# A minibinder against a cyanobacterial TonB C-terminal domain

This site mixes backbone hydrogen-bonding groups, nonpolar patches and charged side chains, and a binder must cover it without stranding polar groups away from water. The target is a TonB C-terminal domain-containing protein from unclassified Cyanobacteriota. All structures and binding effects here come from computation, not experiment.

Target sequence: MANTSDILHPDDPKYNDRLATLLEGNRELSAEELKQLGIRLDRDLKLRVGLLVETNGTATVLPNTTKVESGNITADVAERLAKKIIQQWKFQPTLQEGKPIPRAYYLPITISPLKK

Starting binder: SNNKRIRIRQRLVPLPPGEGEEVAPGQEEVDEKPMTNKEMIEALEAFLKFLERKIKEGSGEMAALYRRLYNELVRRREEARREYAAEQ

Here is the predicted structure of the unmutated complex.
Amino acid sequence: MANTSDILHPDDPKYNDRLATLLEGNRELSAEELKQLGIRLDRDLKLRVGLLVETNGTATVLPNTTKVESGNITADVAERLAKKIIQQWKFQPTLQEGKPIPRAYYLPITISPLKK
Amino acid sequence: SNNKRIRIRQRLVPLPPGEGEEVAPGQEEVDEKPMTNKEMIEALEAFLKFLERKIKEGSGEMAALYRRLYNELVRRREEARREYAAEQ
């Protein structure tokens, strides 16, 4: 448990801190898009994507930070897929003392076959 | 041909990890393997190179924000380098 007396009070400087969160974006991929990337899904594809979430709520996939945790694709293919997914997503930006700041994150994504 | 679904297993994980930031209670369990120190160093180096460009291209308050993030990530990289060296 956090040791700030278990609850942040409104006058604590960190009261208005907030991590970025995903607001909206298409969470579907067509079979055609996956085919163009050479991806054949018969089980979950698990990725870890490095991002910069900007003050305006867009995010940039960081070069050379995407990792394949499960699945038979290369990191290069995974990075291209991550860029395609993330480019259309919008986030609530990181807040520090109530102000938007840019911040680095990683995001675990699972892409699942429709029928399981 | 069927569409596939993208599922986010957990919320964004800050890099570096924040202290005292709110994590919503009752969220799904974190299904994420911790980064090794070597992986952390490589990621931070890539991020720092990217931020150098953002600082150079930016001006005013935006460049200052990127510079502050840059400095924070330099400190985290130095920590990860020390931890990695200790593992050897």

The 88-residue binder meets the target with a strand, loops and two helices. Each mutant is made from, and compared with, the baseline, meaning the best design so far. Residues belong to the binder unless marked as the target's.

## 1. Pro14Arg and Tyr66Ser

This mutant is predicted to bind worse. In the loop, Arg14 keeps proline's contacts but brings positive charge near target Arg103. On the second helix, Ser66 loses tyrosine's hydrogen bond to target Glu54 and most of its contact with target Pro102. Either change could be costly.

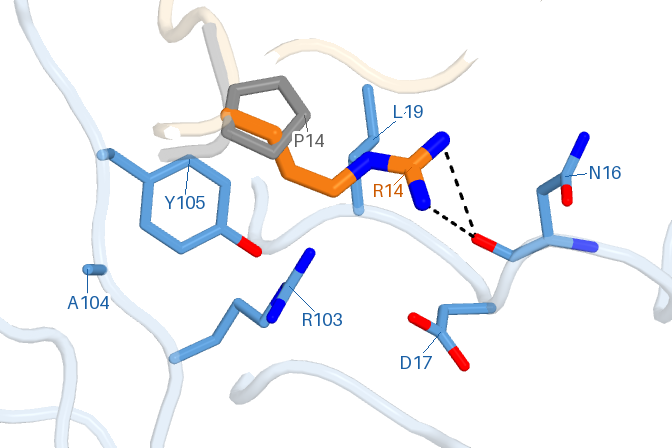
Pro14Arg near target Leu19, Arg103 and Tyr105, with the old side chain gray, the new one orange and target residues blue. These views use one predicted model apiece and draw its polar contacts as dashes; the text follows the consensus of the predictions, so the two can differ.

## 2. Ser1Ala and Val13Ile

The score is essentially unchanged, and the baseline stays. Terminal Ala1 only grazes target Ala31. Ile13 keeps valine's backbone hydrogen bond and packing with target Tyr106 and also reaches target Pro108, to no evident benefit.

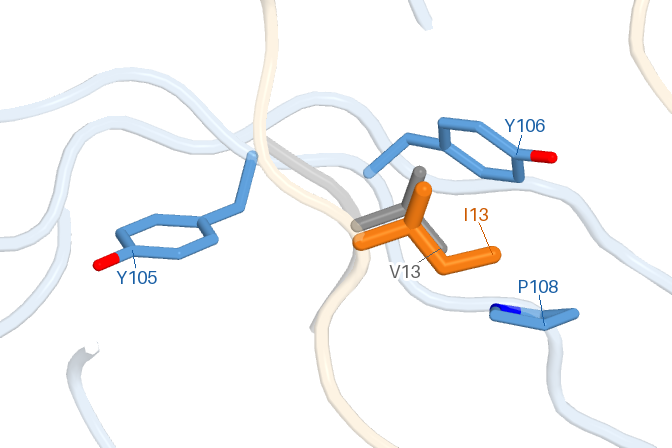
Val13Ile beside target Tyr106 and Pro108.

## 3. Lys4Leu and Arg68Val

The pair is far inferior by the score, and no reliable complex emerges. Lys4 in the baseline strand pairs with the backbone of target Leu29 and lies against target Leu34 and Leu41, while Arg68 only brushes target Gln96. Leucine would seem to suit that nonpolar patch, so the contacts leave the loss unexplained.

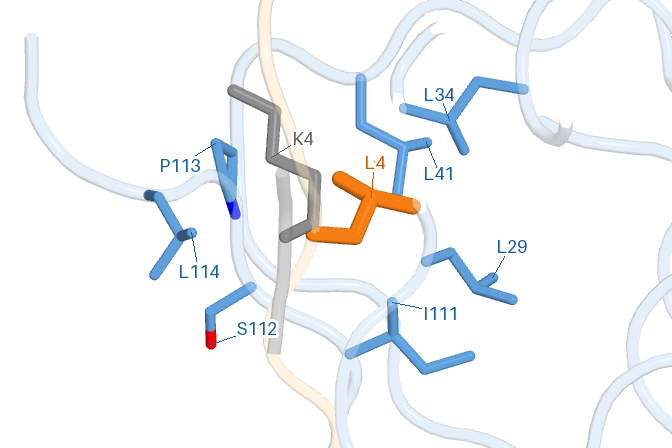
Lys4Leu among target Leu29, Leu34 and Leu41.

## 4. Lys4Tyr and Glu22Tyr

Predicted binding stays about level, so neither replacement is kept. Tyr4 retains lysine's contacts, spreads onto target Ala31, Ile111, Ser112 and Pro113, and hydrogen-bonds to the backbone of target Leu41. Loop residue 22 gives up a marginal contact with target Leu19. A broader contact surface does not by itself guarantee a gain.

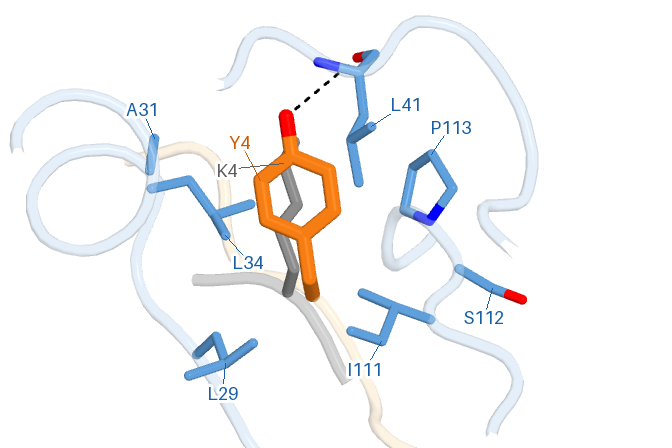
Lys4Tyr near target Leu34, Leu41, Ile111 and Pro113.

## 5. Glu19Gln and Leu65Phe

Much worse binding is predicted, with no dependable pose. Glu19 hardly reaches target Lys14 in the baseline, whereas Leu65 on the second helix rests on target Pro102. A rigid ring may fit poorly there.

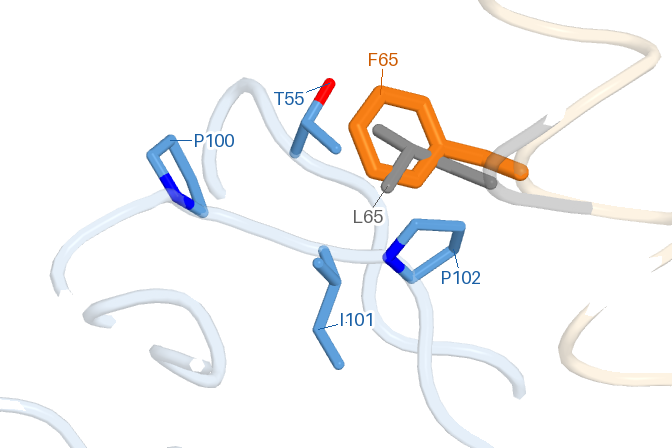
Leu65Phe beside target Ile101 and Pro102.

## 6. Arg5Ile and Tyr66Ala

By the score this mutant is far inferior, and its placement is uncertain. Arg5 in the baseline strand pairs with the backbone of target Ser112 and touches target Leu114. Isoleucine could keep that backbone bond, but alanine cannot supply Tyr66's hydrogen bond to target Glu54, making it a plausible cause.

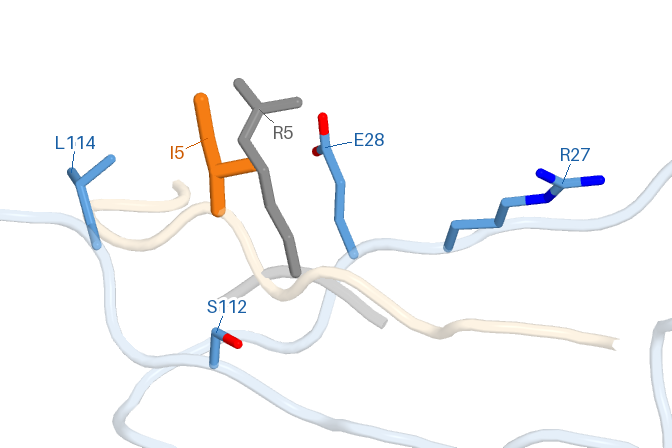
Arg5Ile near target Glu28, Ser112 and Leu114.

## 7. Leu65Trp and Leu69Phe

These replacements are predicted to bind far worse and yield no trustworthy complex. The two leucines, a helical turn apart, lie against target Pro102 and Arg103 respectively. Larger aromatics may crowd this surface.

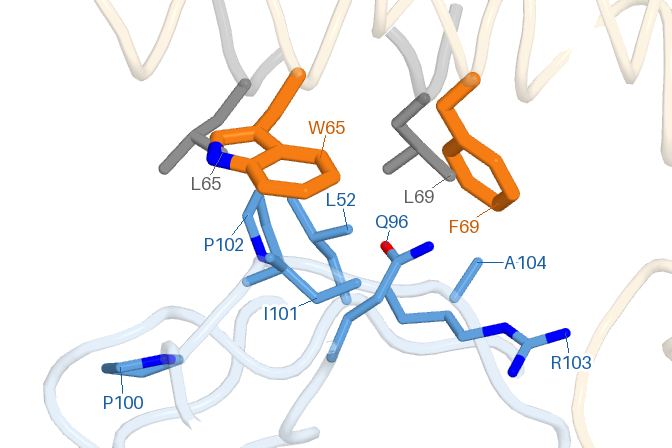
Leu65Trp and Leu69Phe facing target Pro102 and Arg103.

## 8. Leu12Met and Phe50Leu

This mutant is superior by the score and becomes the baseline. Met12 stays in leucine's hydrophobic pocket of target Ala20, Phe91, Tyr105 and Leu107, though it leaves target Thr21. On the first helix, Leu50 keeps target Leu52 and Leu62 but leaves target Thr60. Phe47 newly touches target Leu51, and Lys54 reaches target Leu52. The smaller residue at 50 may let the helix settle, but neither replacement is tested alone.

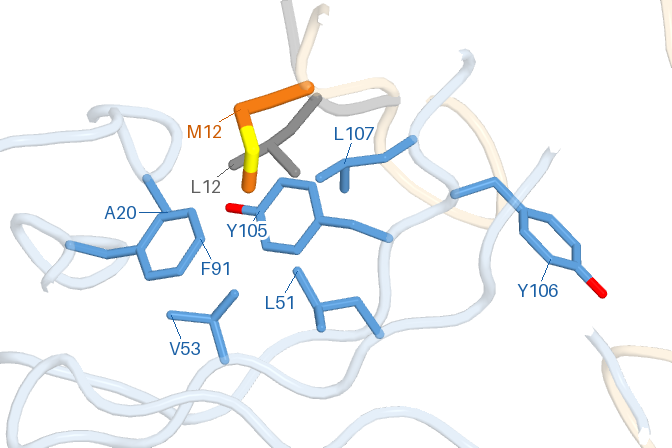
Leu12Met among target Ala20, Phe91, Tyr105 and Leu107.

## 9. Glu39Trp and Tyr66Gln

Predicted binding is much worse, and no pose is convincing. Tryptophan cannot form the salt bridges from Glu39, on the first helix, to target Arg48 and Lys67. Glutamine is polar but lacks the ring that Tyr66 sets against target Pro102.

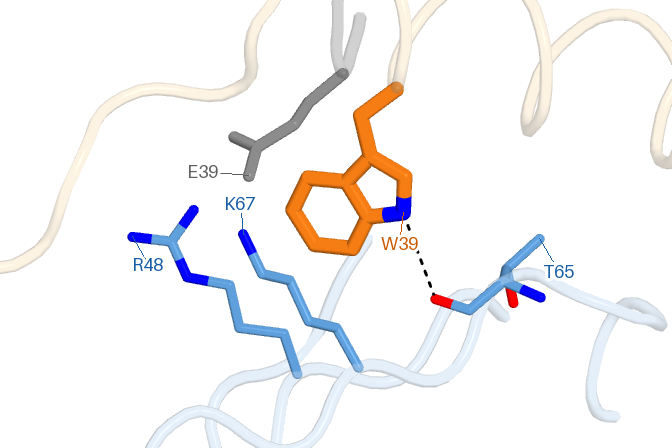
Glu39Trp near target Arg48 and Lys67.

## 10. Tyr66Asn and Leu69Met

The result is far inferior by the score, without a reliable bound structure. Asparagine is probably too short to copy Tyr66's bond to target Glu54, and flexible methionine may sit less firmly than Leu69 against target Arg103.

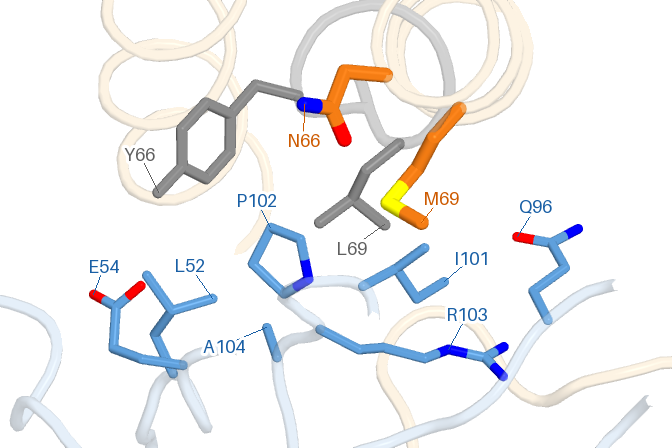
Tyr66Asn and Leu69Met near target Glu54, Pro102 and Arg103.

## 11. Pro14Tyr and Glu39Leu

This pair is predicted to bind far worse. Tyr14 hydrogen-bonds to target Arg103 but loses proline's packing on target Leu19 and Tyr105. Leu39 touches target Lys67 but forfeits both salt bridges. A new bridge from Glu72 to target Arg103 apparently does not compensate.

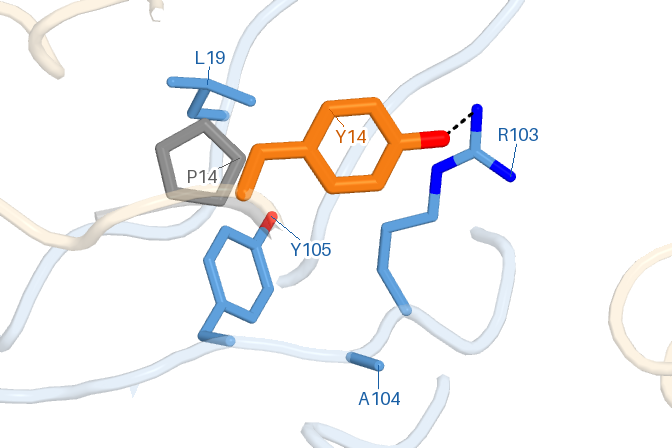
Pro14Tyr near target Leu19, Arg103 and Tyr105.

## 12. Lys54Asn and Leu69Ile

The score marks this mutant as far inferior, and its pose is unresolved. Neutral asparagine removes the salt bridge from Lys54, on the first helix, to target Glu54. Isoleucine branches closer to the backbone than Leu69, which may disturb the helix or its fit against target Arg103.

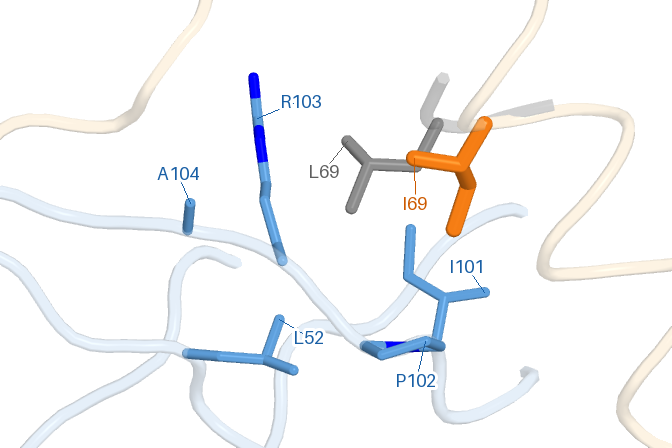
Leu69Ile beside target Pro102 and Arg103.

## 13. Ile8Met and Leu69Phe

Far worse binding is predicted, again without a credible pose. In this baseline, Ile8 pairs with the backbone of target Arg27 and contacts target Ile85 and Trp89. Methionine favors a strand less than isoleucine does, but Phe69 also appears in mutant 7 and could be responsible.

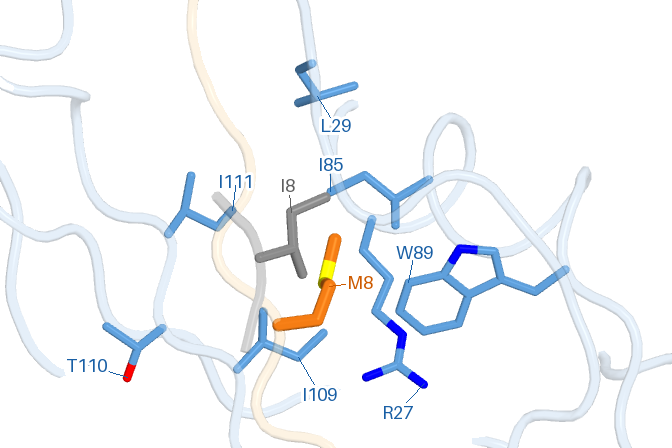
Ile8Met near target Arg27, Ile85 and Trp89, with the mutant laid onto the earlier design's pose.

## 14. Lys4Tyr and Gln10Leu

The mutant is predicted to bind better, and both replacements are carried forward. Lys4 has only glancing contacts in the baseline, whereas Tyr4 pairs with the backbone of target Leu29 and covers target Leu34, Leu41, Ile111 and Pro113. Gln10 lies against target Trp89, but Leu10 enters the pocket of target Ala20, Phe91, Tyr105 and Leu107, while Met12 withdraws from target Phe91.

The strand appears to slide by two residues, and leucine suits that pocket better than polar glutamine would. Since Tyr4 brings no gain in mutant 4, Leu10 may matter more, but the partners and baselines differ.

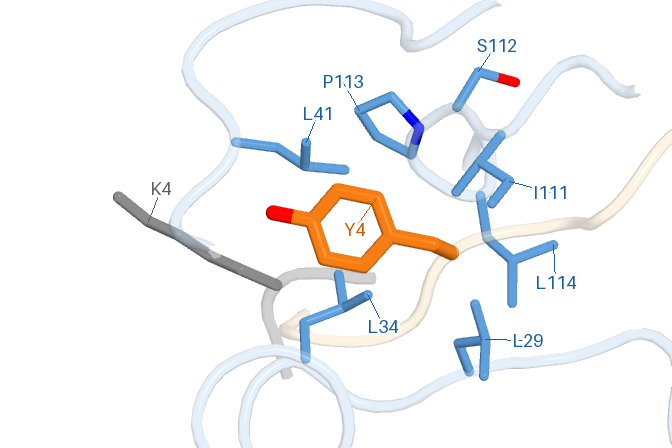
Lys4Tyr near target Leu34, Leu41 and Ile111, with the old binder laid onto the new pose.

## 15. Glu39Arg and Arg68Glu

These charge reversals are far inferior by the score. Arg39 loses the salt bridges to target Arg48 and Lys67, which would now repel it, and only skims target Glu69. Residue 68 loses a faint contact with target Gln96. Leu10 also loses part of its pocket.

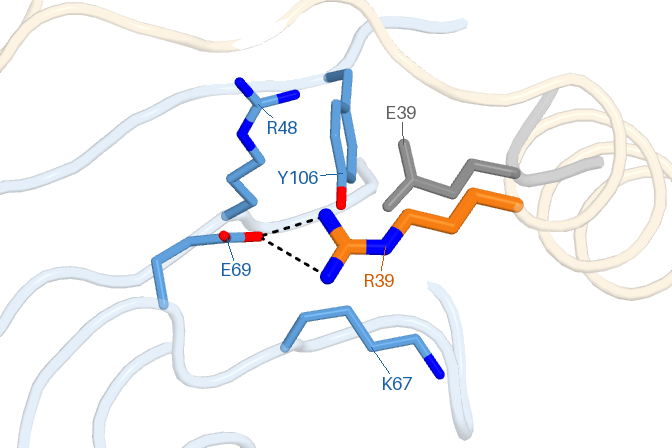
Glu39Arg near target Arg48, Lys67 and Glu69.

## 16. Leu15Asn and Leu73Phe

Binding is predicted to be much worse. Loop residue 15 has no persistent target contact before or after, and Phe73 on the second helix engages target Ala104 more fully than leucine does. The contacts do not account for the drop.

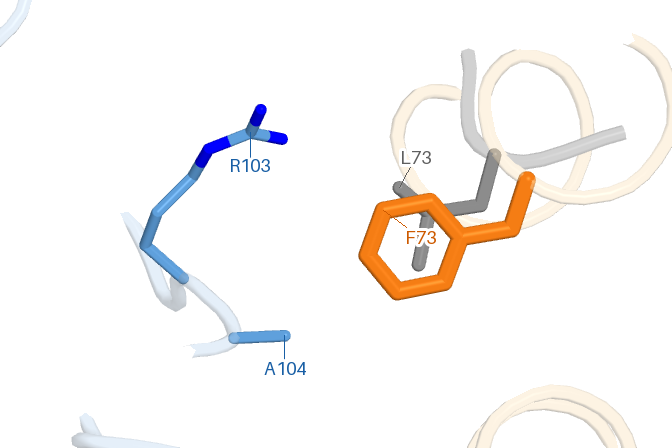
Leu73Phe beside target Arg103 and Ala104.

## 17. Glu32Gln and Tyr66Gly

This combination is far inferior by the score and gives no dependable complex. Glutamine is similar in shape to Glu32, a loop residue resting on target Pro108. Glycine removes Tyr66's ring and hydroxyl and tends to destabilize helices, so it is the likelier cause.

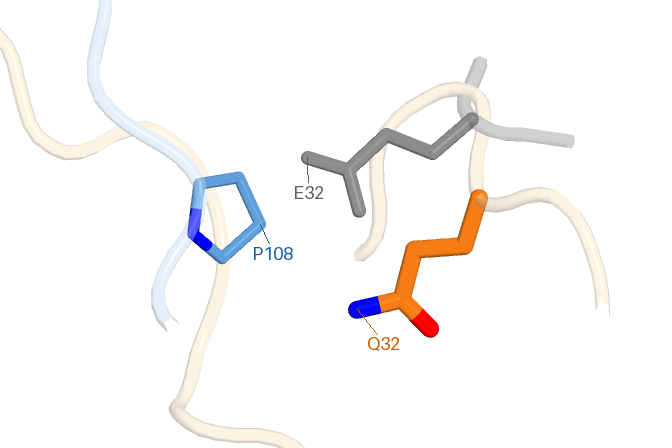
Glu32Gln beside target Pro108.

## 18. Ile8Phe and Val23Leu

Better binding is predicted, and both replacements are kept. Phe8 retains isoleucine's contacts with target Leu22, Trp89 and Leu107 but not Ile109. Loop residue 23 has no lasting target contact either way. The ring may fill this hydrophobic hollow better, though its effect is not isolated.

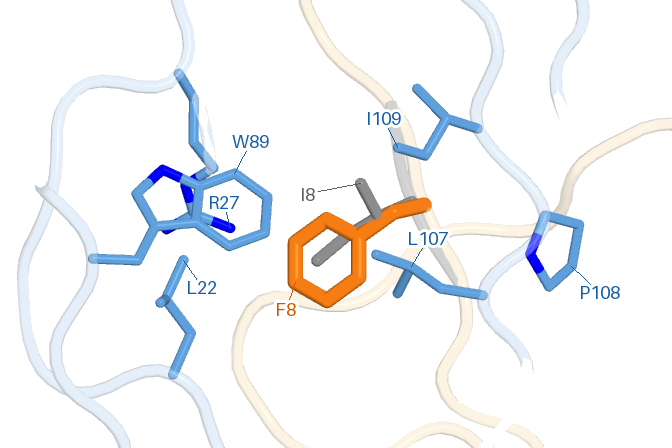
Ile8Phe among target Leu22, Trp89 and Leu107.

## What the target wants from a binder

Mutant 18 is the best design overall and is predicted to bind far better than the start. It carries Lys4Tyr, Ile8Phe, Gln10Leu, Leu12Met, Val23Leu and Phe50Leu.

Final binder: SNNYRIRFRLRMVPLPPGEGEELAPGQEEVDEKPMTNKEMIEALEAFLKLLERKIKEGSGEMAALYRRLYNELVRRREEARREYAAEQ

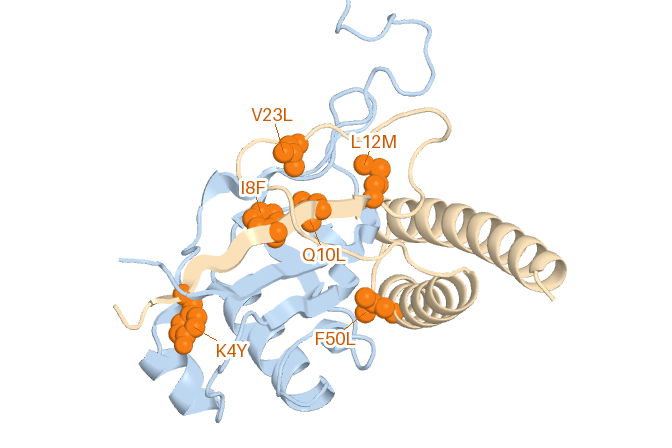
The final complex, with the target pale blue, the binder pale orange and side chains that differ from the start as orange spheres.

The predictions favor a strand that pairs with the target's backbone and presents alternating hydrophobic side chains. Tyr4 covers target Leu34 and Leu41, Ile6 and Phe8 flank target Trp89, Leu10 fills the pocket at target Phe91, and Met12 lies against target Tyr105.

On the helices, they favor Phe47 and Leu50 around target Leu51 and Leu52, an acid at 39 facing target Arg48 and Lys67, and lysine at 54 and tyrosine at 66 both engaging target Glu54. Leucines at 65 and 69 suit target Pro102 and Arg103.

The changes to avoid are removing the charge at 39 or 54, shrinking Tyr66, putting aromatics at 65, and replacing Pro14 or Leu69. Every such mutant is predicted to bind worse, although each carries a second replacement that may share the blame.